This site on a DUF3617 family protein from Oxalobacteraceae poses a mixed chemical problem. Acidic loops lie beside arginine-bearing strands, with hydrophobic side chains scattered among them, so a binder faces opposite charges and greasy surface within one footprint. Every structure here is a prediction and every outcome is inferred from those structures, with nothing measured.

The target sequence is: MKHTFIALPFIAAFTALAHGASAWEWILRPADMKYVIYGGELGDPYTPTSHDVHAAFYIRGQAAKEMFKAMGPDKKSECFIEKDGRIREKEHVTCRFRPSQGYECDFGFDLTTGKSIGGSIC

The starting binder, a nanobody, is: QVQLVESGGGLVQPGGSLRLSCAASGFIFSKFIMSWVRQAPGEGFEWVSSISLSGRTFDGDSAKGRFTTSRDDAKNTLYLQMSNLQPEDTGVYYCATNLTITRDLDFDSWGQGTQVTVSS

The predicted pose of the binder on its target:
Amino acid sequence: MKHTFIALPFIAAFTALAHGASAWEWILRPADMKYVIYGGELGDPYTPTSHDVHAAFYIRGQAAKEMFKAMGPDKKSECFIEKDGRIREKEHVTCRFRPSQGYECDFGFDLTTGKSIGGSIC
Amino acid sequence: QVQLVESGGGLVQPGGSLRLSCAASGFIFSKFIMSWVRQAPGEGFEWVSSISLSGRTFDGDSAKGRFTTSRDDAKNTLYLQMSNLQPEDTGVYYCATNLTITRDLDFDSWGQGTQVTVSS
Repeated sequence: MKHTFIALPFIAAFTALAHGASAWEWILRPADMKYVIYGGELGDPYTPTSHDVHAAFYIRGQAAKEMFKAMGPDKKSECFIEKDGRIREKEHVTCRFRPSQGYECDFGFDLTTGKSIGGSIC
Repeated sequence: QVQLVESGGGLVQPGGSLRLSCAASGFIFSKFIMSWVRQAPGEGFEWVSSISLSGRTFDGDSAKGRFTTSRDDAKNTLYLQMSNLQPEDTGVYYCATNLTITRDLDFDSWGQGTQVTVSS
């Protein structure tokens, strides 16, 4: 079993340390996330109703780091106020790196339509 | 550079009133939710209130009925009007901001704080 495919995670993906970077795996991973369900606007929210209801999601940790890396290049934003911070944005998905706090991403949806609306107030 | 500078603290007798101010600079004040947070001696931080972009307030239990939060976007200033102060309200009061409304303490920026002391 020593050429077993455990060591080959797979050599496609498998050796214990055959190269510096992990091979990609199609696997669910845990994530550090908070959310809010709201009516109205995120910066001026109201109690949601069946016809006025949204969700926003705020993810941190490794998931946010991977999303940030995938969303290049960096952008400038008047709303991002941390020194040495970096921001990346695609439509309504926003990811930030802050030296003091690490990686964070936000996104959201209008729950009456399923359309993306983002998770940032500014 | 983002700056939040609180002022208006001081010594007051029980039942008294104070008005705290927070002068903001280095960002577009009108685009941020603002919050008041306090820390009693030897205690953790406690959320006091938040105010939305349109001026609607969301108050913590300690603030309901006694404290009023307001903002003046033209002056880049956040206010906390405190009334009927009690010794339990003693602490350092901080102004803070973030990009979301939240009742946790995950704020993007904080001020240096202003001391409020309520004693006879």

Numbering is sequential along each chain and follows no antibody scheme. Mutations are always in the binder. At the start, CDR1 rests against the target's Glu78–Ile81 loop, CDR2 holds its Gly43–Tyr46 loop, and CDR3 reaches its strands and C-terminal tail. This design is the current lead.

Trial 1 is Ser54Asn + Leu99Phe. Ser54 hydrogen-bonds to the target's Asp44, while Leu99 leans on target Arg96 and pairs its backbone with Ile121. Predicted binding is about the same, and the lead stays. Both replacements keep those interactions, so the extra bulk seems to add little.

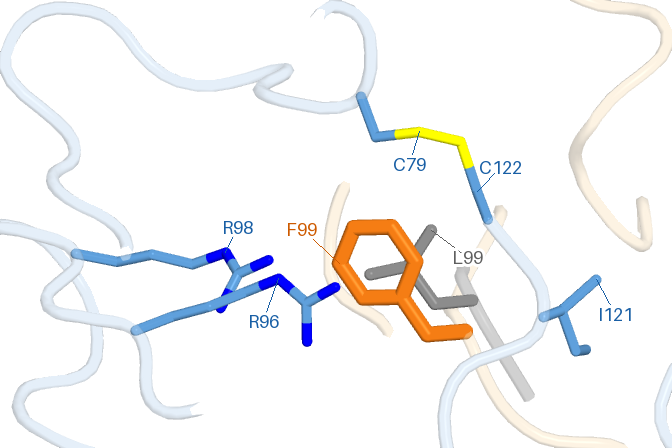
Leu99Phe near target Cys79, Arg96 and Ile121, with the old side chain gray, the new one orange and target residues blue. In every panel, a dashed line is a polar contact in that particular model; only those that persist from model to model count as bonds in the text.

Trial 2, Ile101Val, shortens a CDR3 side chain that touches the target's Pro45. The change is computed to be neutral and is not kept. Valine meets target Leu42 instead, apparently trading one hydrophobic contact for another.

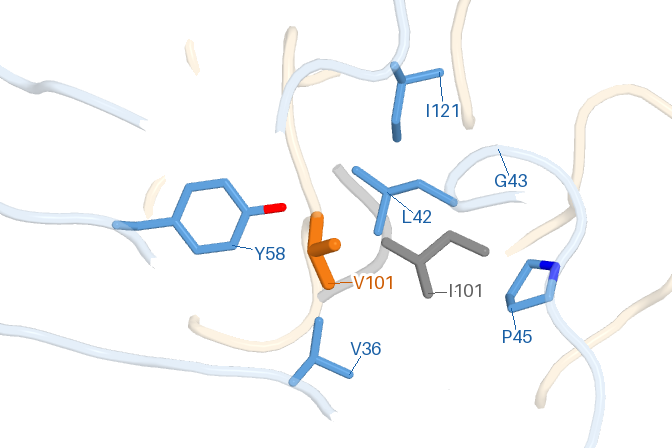
Ile101Val with target Val36, Leu42, Pro45 and Tyr58.

Trial 3 tests Thr100Asn, where threonine lies against the target's Tyr58. The variant is no better or poorer a predicted binder, and is set aside. Asparagine keeps the contact, suggesting that either small polar residue fits.

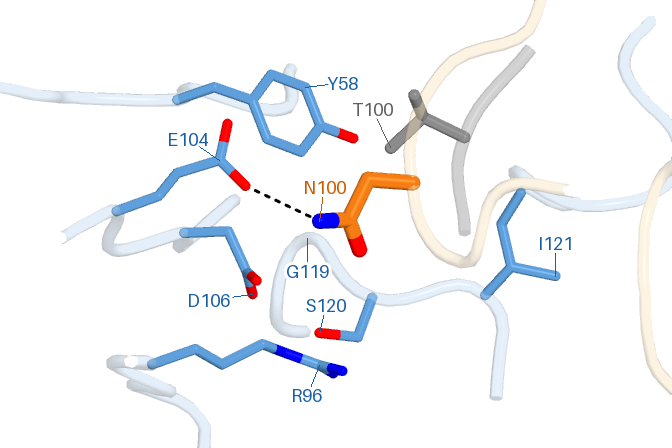
Thr100Asn with target Tyr58, Arg96 and Ile121.

Trial 4 combines Ser52Thr + Leu99Phe + Phe107Ser. Ser52 hydrogen-bonds to target Asp44, Leu99 contacts Arg96 and Ile121, and Phe107 only grazes Gln101. Again the prediction hardly moves, and the lead stands. Threonine preserves the hydroxyl bond and Ser107 remains peripheral. Phe99 loses the backbone pairing this time, with no evident net cost.

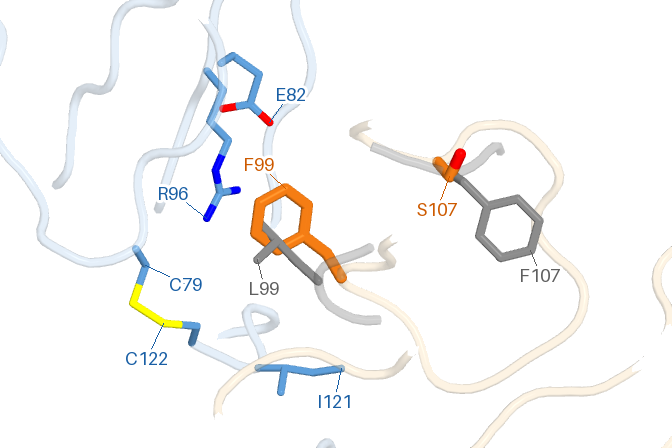
Leu99Phe and Phe107Ser with target Cys79, Glu82, Arg96 and Ile121.

Trial 5 is Ser52Asn + Asp106Asn, replacing that same serine and an aspartate that forms a salt bridge with the target's Arg60. The result is a far poorer predicted binder and is dropped. Asn52 still bonds to target Asp44 and adds the Gly43 backbone, but Asn106 has no lasting contact. The lost charge pair could be responsible, as could a longer residue at 52, since neighboring Leu53 loses side-chain contact with target Gly43.

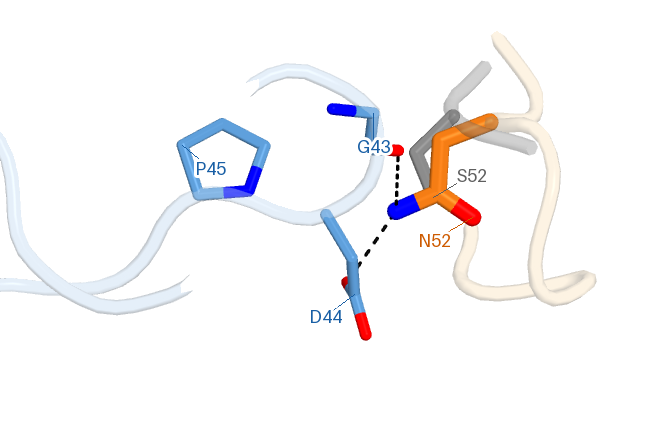
Ser52Asn with target Gly43, Asp44 and Pro45.

Trial 6 is Leu99Asn alone, changing the leucine that sits against target Arg96 and pairs with the Ile121 backbone. It is computed to be favorable and becomes the current lead. Asparagine keeps the pairing and adds hydrogen bonds to the backbone of target Cys79, Ile121 and Cys122. Its amide probably satisfies exposed backbone groups that neither leucine nor phenylalanine can bond to with a side chain.

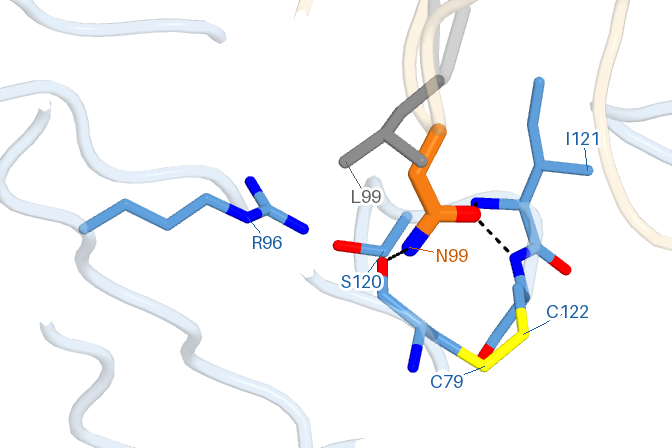
Leu99Asn with target Cys79, Arg96, Ile121 and Cys122.

Trial 7, Ser54Asp, alters a hydroxyl that bonds to target Asp44. Predicted binding is essentially unchanged, so serine stays. Asp54 puts like charges together, and binder Arg56 loses its salt bridge to Asp44. New hydrogen bonds to Asp44 from the binder's backbone at 53 and 54 may compensate.

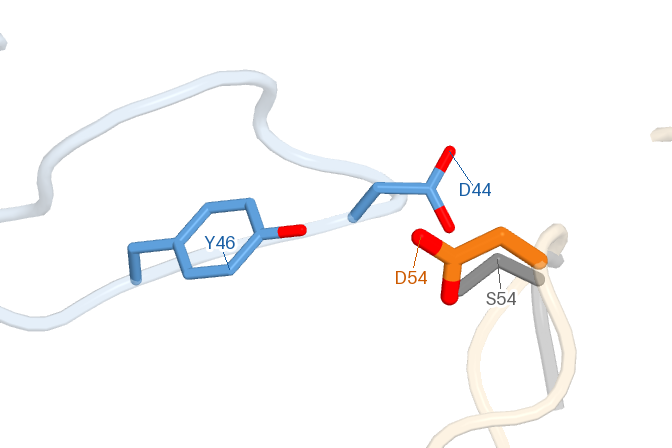
Ser54Asp with target Asp44 and Tyr46.

Trial 8 makes Leu53Phe + Thr100Phe. Leu53 touches target Gly43 and Ile121 and bonds backbone to backbone with Gly43, while Thr100 rests on Tyr58. The pair gives a poorer predicted binder and is discarded. Both rings keep the old contacts, but binder Asn99 loses its side-chain bonds to target Cys79 and Ile121. A bulky neighbor at 100 may be displacing it.

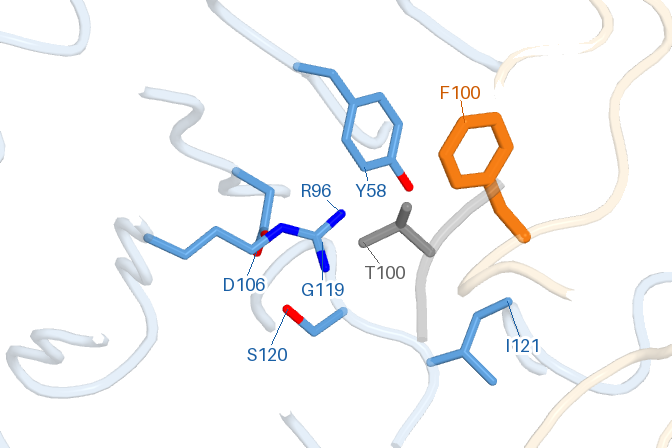
Thr100Phe with target Tyr58, Arg96, Ser120 and Ile121.

Trial 9 is Leu53Phe + Ile101Val + Leu105Phe. Leu53 has the contacts just described, Ile101 now touches target Leu42, and Leu105 has no steady partner. This is a better predicted binder, and all three mutations enter the current lead. Val101 reaches both Leu42 and Tyr58 of the target, Phe53 keeps leucine's contacts, and Phe105 stays free. Binder Asn98 also gains a hydrogen bond to target Arg96. No single mutation can be credited, but the tolerance of Phe53 points to Thr100Phe as the problem in trial 8.

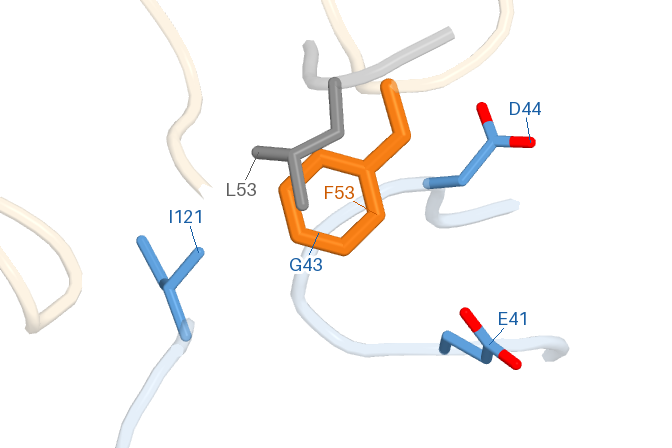
Leu53Phe with target Glu41, Gly43, Asp44 and Ile121.

Trial 10, Phe53Ala + Phe58His, replaces rings that lie against target Gly43 and Ile121, and against Pro45, respectively. The change is computed to be favorable, and both mutations join the current lead. Ala53 keeps only the backbone bond to Gly43, and His58 makes no stable contact. The binder shifts, bringing its Val2 and Phe32 onto target Phe80, and Phe32 onto Ile121. Removing bulk may allow this new seating, though the two mutations are not tested separately.

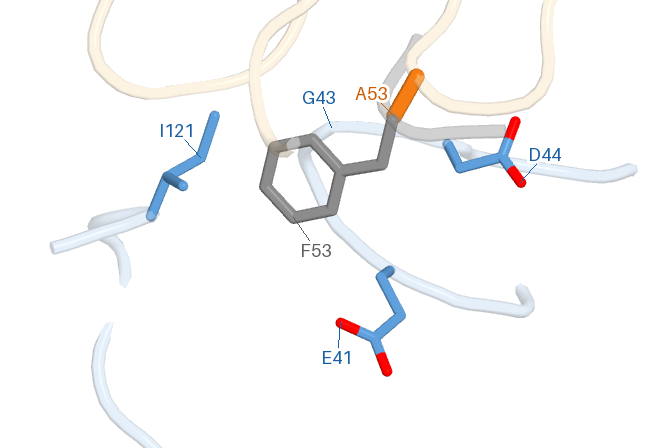
Phe53Ala with target Glu41, Gly43, Asp44 and Ile121.

Trial 11 is Ile33Thr + Ser52Asn. Ile33 covers target Gly43 and Pro45, and Ser52 bonds to Asp44. The combination is computed to be strongly unfavorable and is not retained. Thr33 merely brushes target Ile121, Asn52 bonds to the Gly43 backbone in place of Asp44, and the binder moves, taking Val2 and Phe32 off Phe80. Asn52 has now accompanied two large setbacks, which makes it suspect, though it never appears alone.

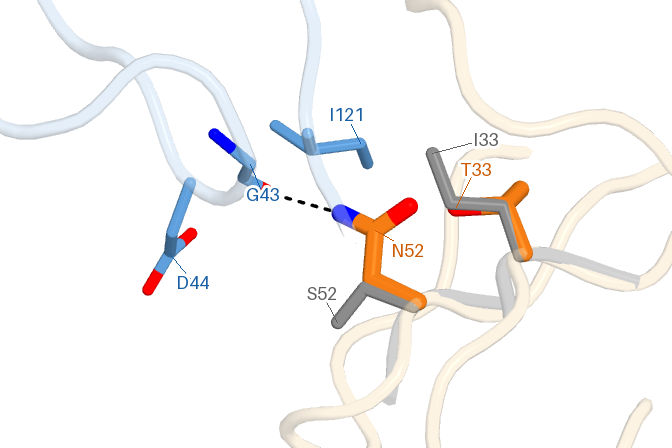
Ser52Asn and Ile33Thr with target Gly43, Asp44 and Ile121, the old binder laid onto the new pose.

Trial 12 introduces Asn98Ser + Thr100Phe + Arg103Pro. In the current lead, Asn98 skims target Phe80 and Ile121, Thr100 hydrogen-bonds to Tyr58, and Arg103 pairs with Glu104 while lying close to Arg60. A much poorer predicted binder results, and the lead holds. Ser98 changes little, but Phe100 cannot hydrogen-bond to the tyrosine and Pro103 gives up the salt bridge. Binder Asn99 again loses a bond to target Ile121, consistent with crowding from position 100.

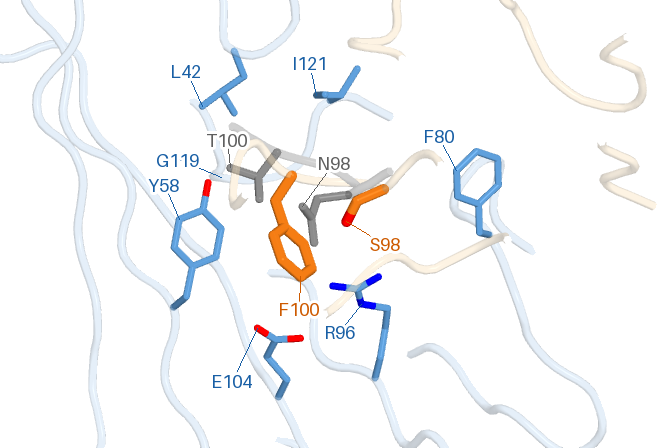
Thr100Phe and Asn98Ser with target Tyr58, Phe80, Glu104 and Ile121.

Trial 13 is Ile33Leu + Asn99Thr + Arg103Lys. The old residues contact, in turn, the target's Gly43 and Pro45, its Phe80 and Ser120–Cys122 tail, and its Glu104. These mutations are computed to be highly unfavorable and are left behind. Leu33 makes only glancing contact, Thr99 keeps the backbone pairing without the side-chain bonds, and Lys103 finds no partner. Even conservative swaps seem to miss the required shape or reach, although the cost cannot be divided among them.

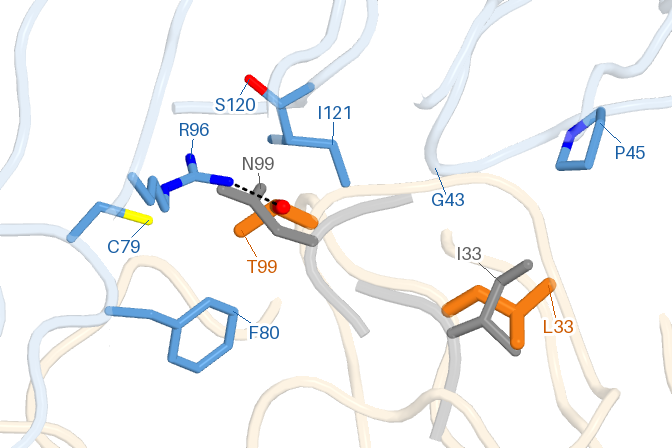
Asn99Thr and Ile33Leu with target Gly43, Pro45, Phe80 and Ile121.

Trial 14 pairs Thr100Phe + Asp108Tyr. Thr100 bonds to target Tyr58, and Asp108 touches Phe80 and forms a salt bridge with Arg98. The variant is a far poorer predicted binder and is dropped. Phe100 spreads across target Val36, Tyr38, Leu42, Pro45 and Tyr58, but binder Asn99 loses its backbone pairing with Ile121 and its bond to Cys122. Tyr108 keeps Phe80 and loses Arg98. The added hydrophobic contact apparently cannot repay the lost polar bonds.

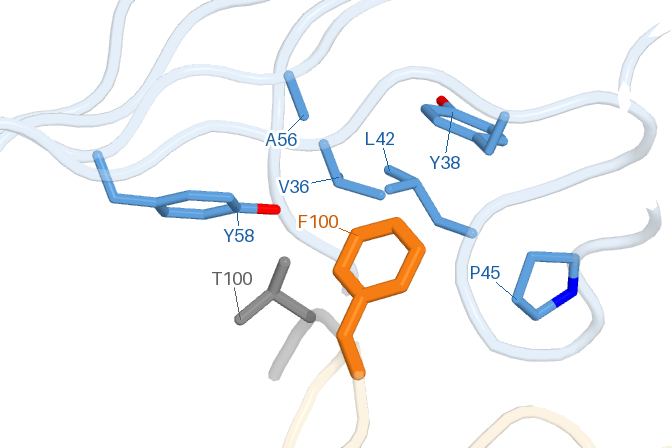
Thr100Phe with target Val36, Tyr38, Leu42, Pro45 and Tyr58, the old binder laid onto the new pose.

Trial 15 is Arg56Ile + Arg103Tyr. Arg56 forms a salt bridge with target Asp44 and hydrogen-bonds to Tyr46 and the Pro45 backbone, while Arg103 pairs with Glu104. The exchange is computed to be unfavorable, so both arginines stay. Neither replacement holds a contact, probably because each lacks arginine's charge and flexible reach.

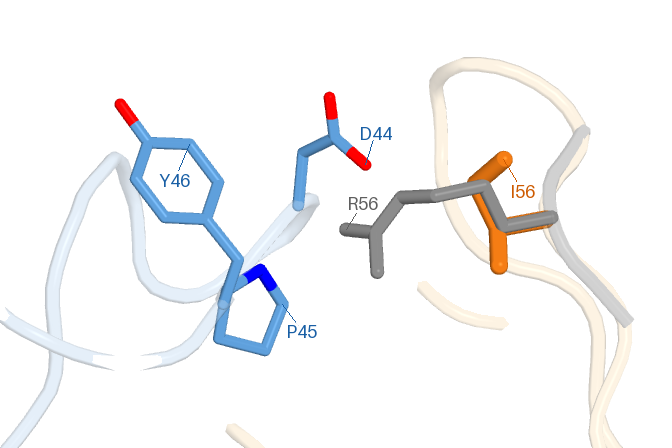
Arg56Ile with target Asp44, Pro45 and Tyr46.

Trial 16 tests Ala53Leu + Asn99Asp. Ala53 bonds through its backbone to target Gly43, and the Asn99 side chain bonds to the backbone of Ile121 and Cys122. This is a much poorer predicted binder and is not adopted. Asp99 gains a salt bridge to target Arg96 but loses those side-chain bonds, plausibly because a carboxylate cannot donate to backbone carbonyls. Leu53 regains contact with target Ile121, and the binder shifts so that Val2 and Phe32 leave Phe80. Either mutation could contribute.

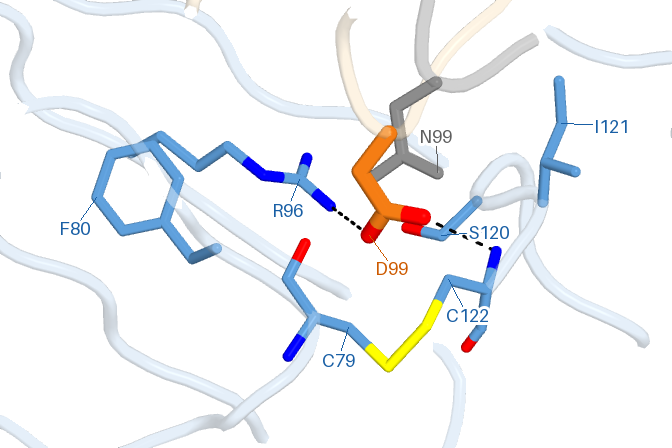
Asn99Asp with target Cys79, Phe80, Arg96, Ile121 and Cys122.

The best design overall comes from trial 10 and carries Leu53Ala + Phe58His + Leu99Asn + Ile101Val + Leu105Phe. It is a far better predicted binder than the start, with a confidently modelled interface.

Its sequence is: QVQLVESGGGLVQPGGSLRLSCAASGFIFSKFIMSWVRQAPGEGFEWVSSISASGRTHDGDSAKGRFTTSRDDAKNTLYLQMSNLQPEDTGVYYCATNNTVTRDFDFDSWGQGTQVTVSS

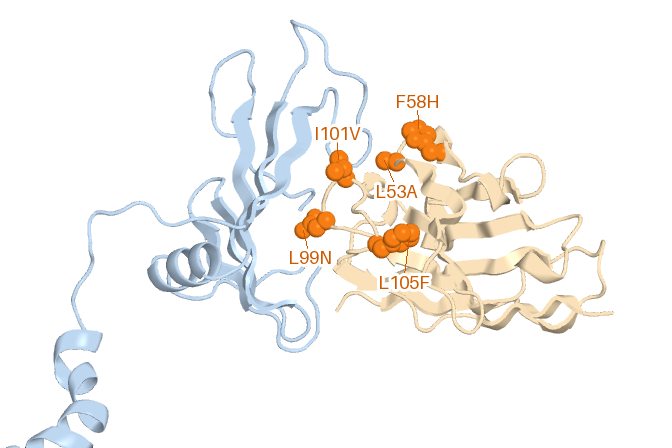
The final complex, with the target pale blue, the binder pale orange and side chains that differ from the start as orange spheres.

The predictions most clearly favor asparagine at binder position 99, bonding to the backbone of the target's Ile121 and Cys122. Beside it, they favor a small polar residue at 100 against target Tyr58 and a compact hydrophobic one at 101 near Val36, Leu42 and Pro45. In the best model, binder Val2, Phe27 and Phe32 gather around target Phe80.

At the target's Gly43–Tyr46 loop, the favored binder has isoleucine at 33, a small hydroxyl at 52 and arginine at 56. Position 53 bonds through its backbone, and alanine suffices there, while 54 tolerates several polar residues. Binder Arg103, Asp106 and Asp108 complement target Glu104, Arg60 and Arg98, respectively, though their value is inferred only from combined mutations. The same caution applies to what the predictions disfavor: phenylalanine at 100, asparagine at 52, threonine or aspartate at 99, and giving up those salt bridges for bulk.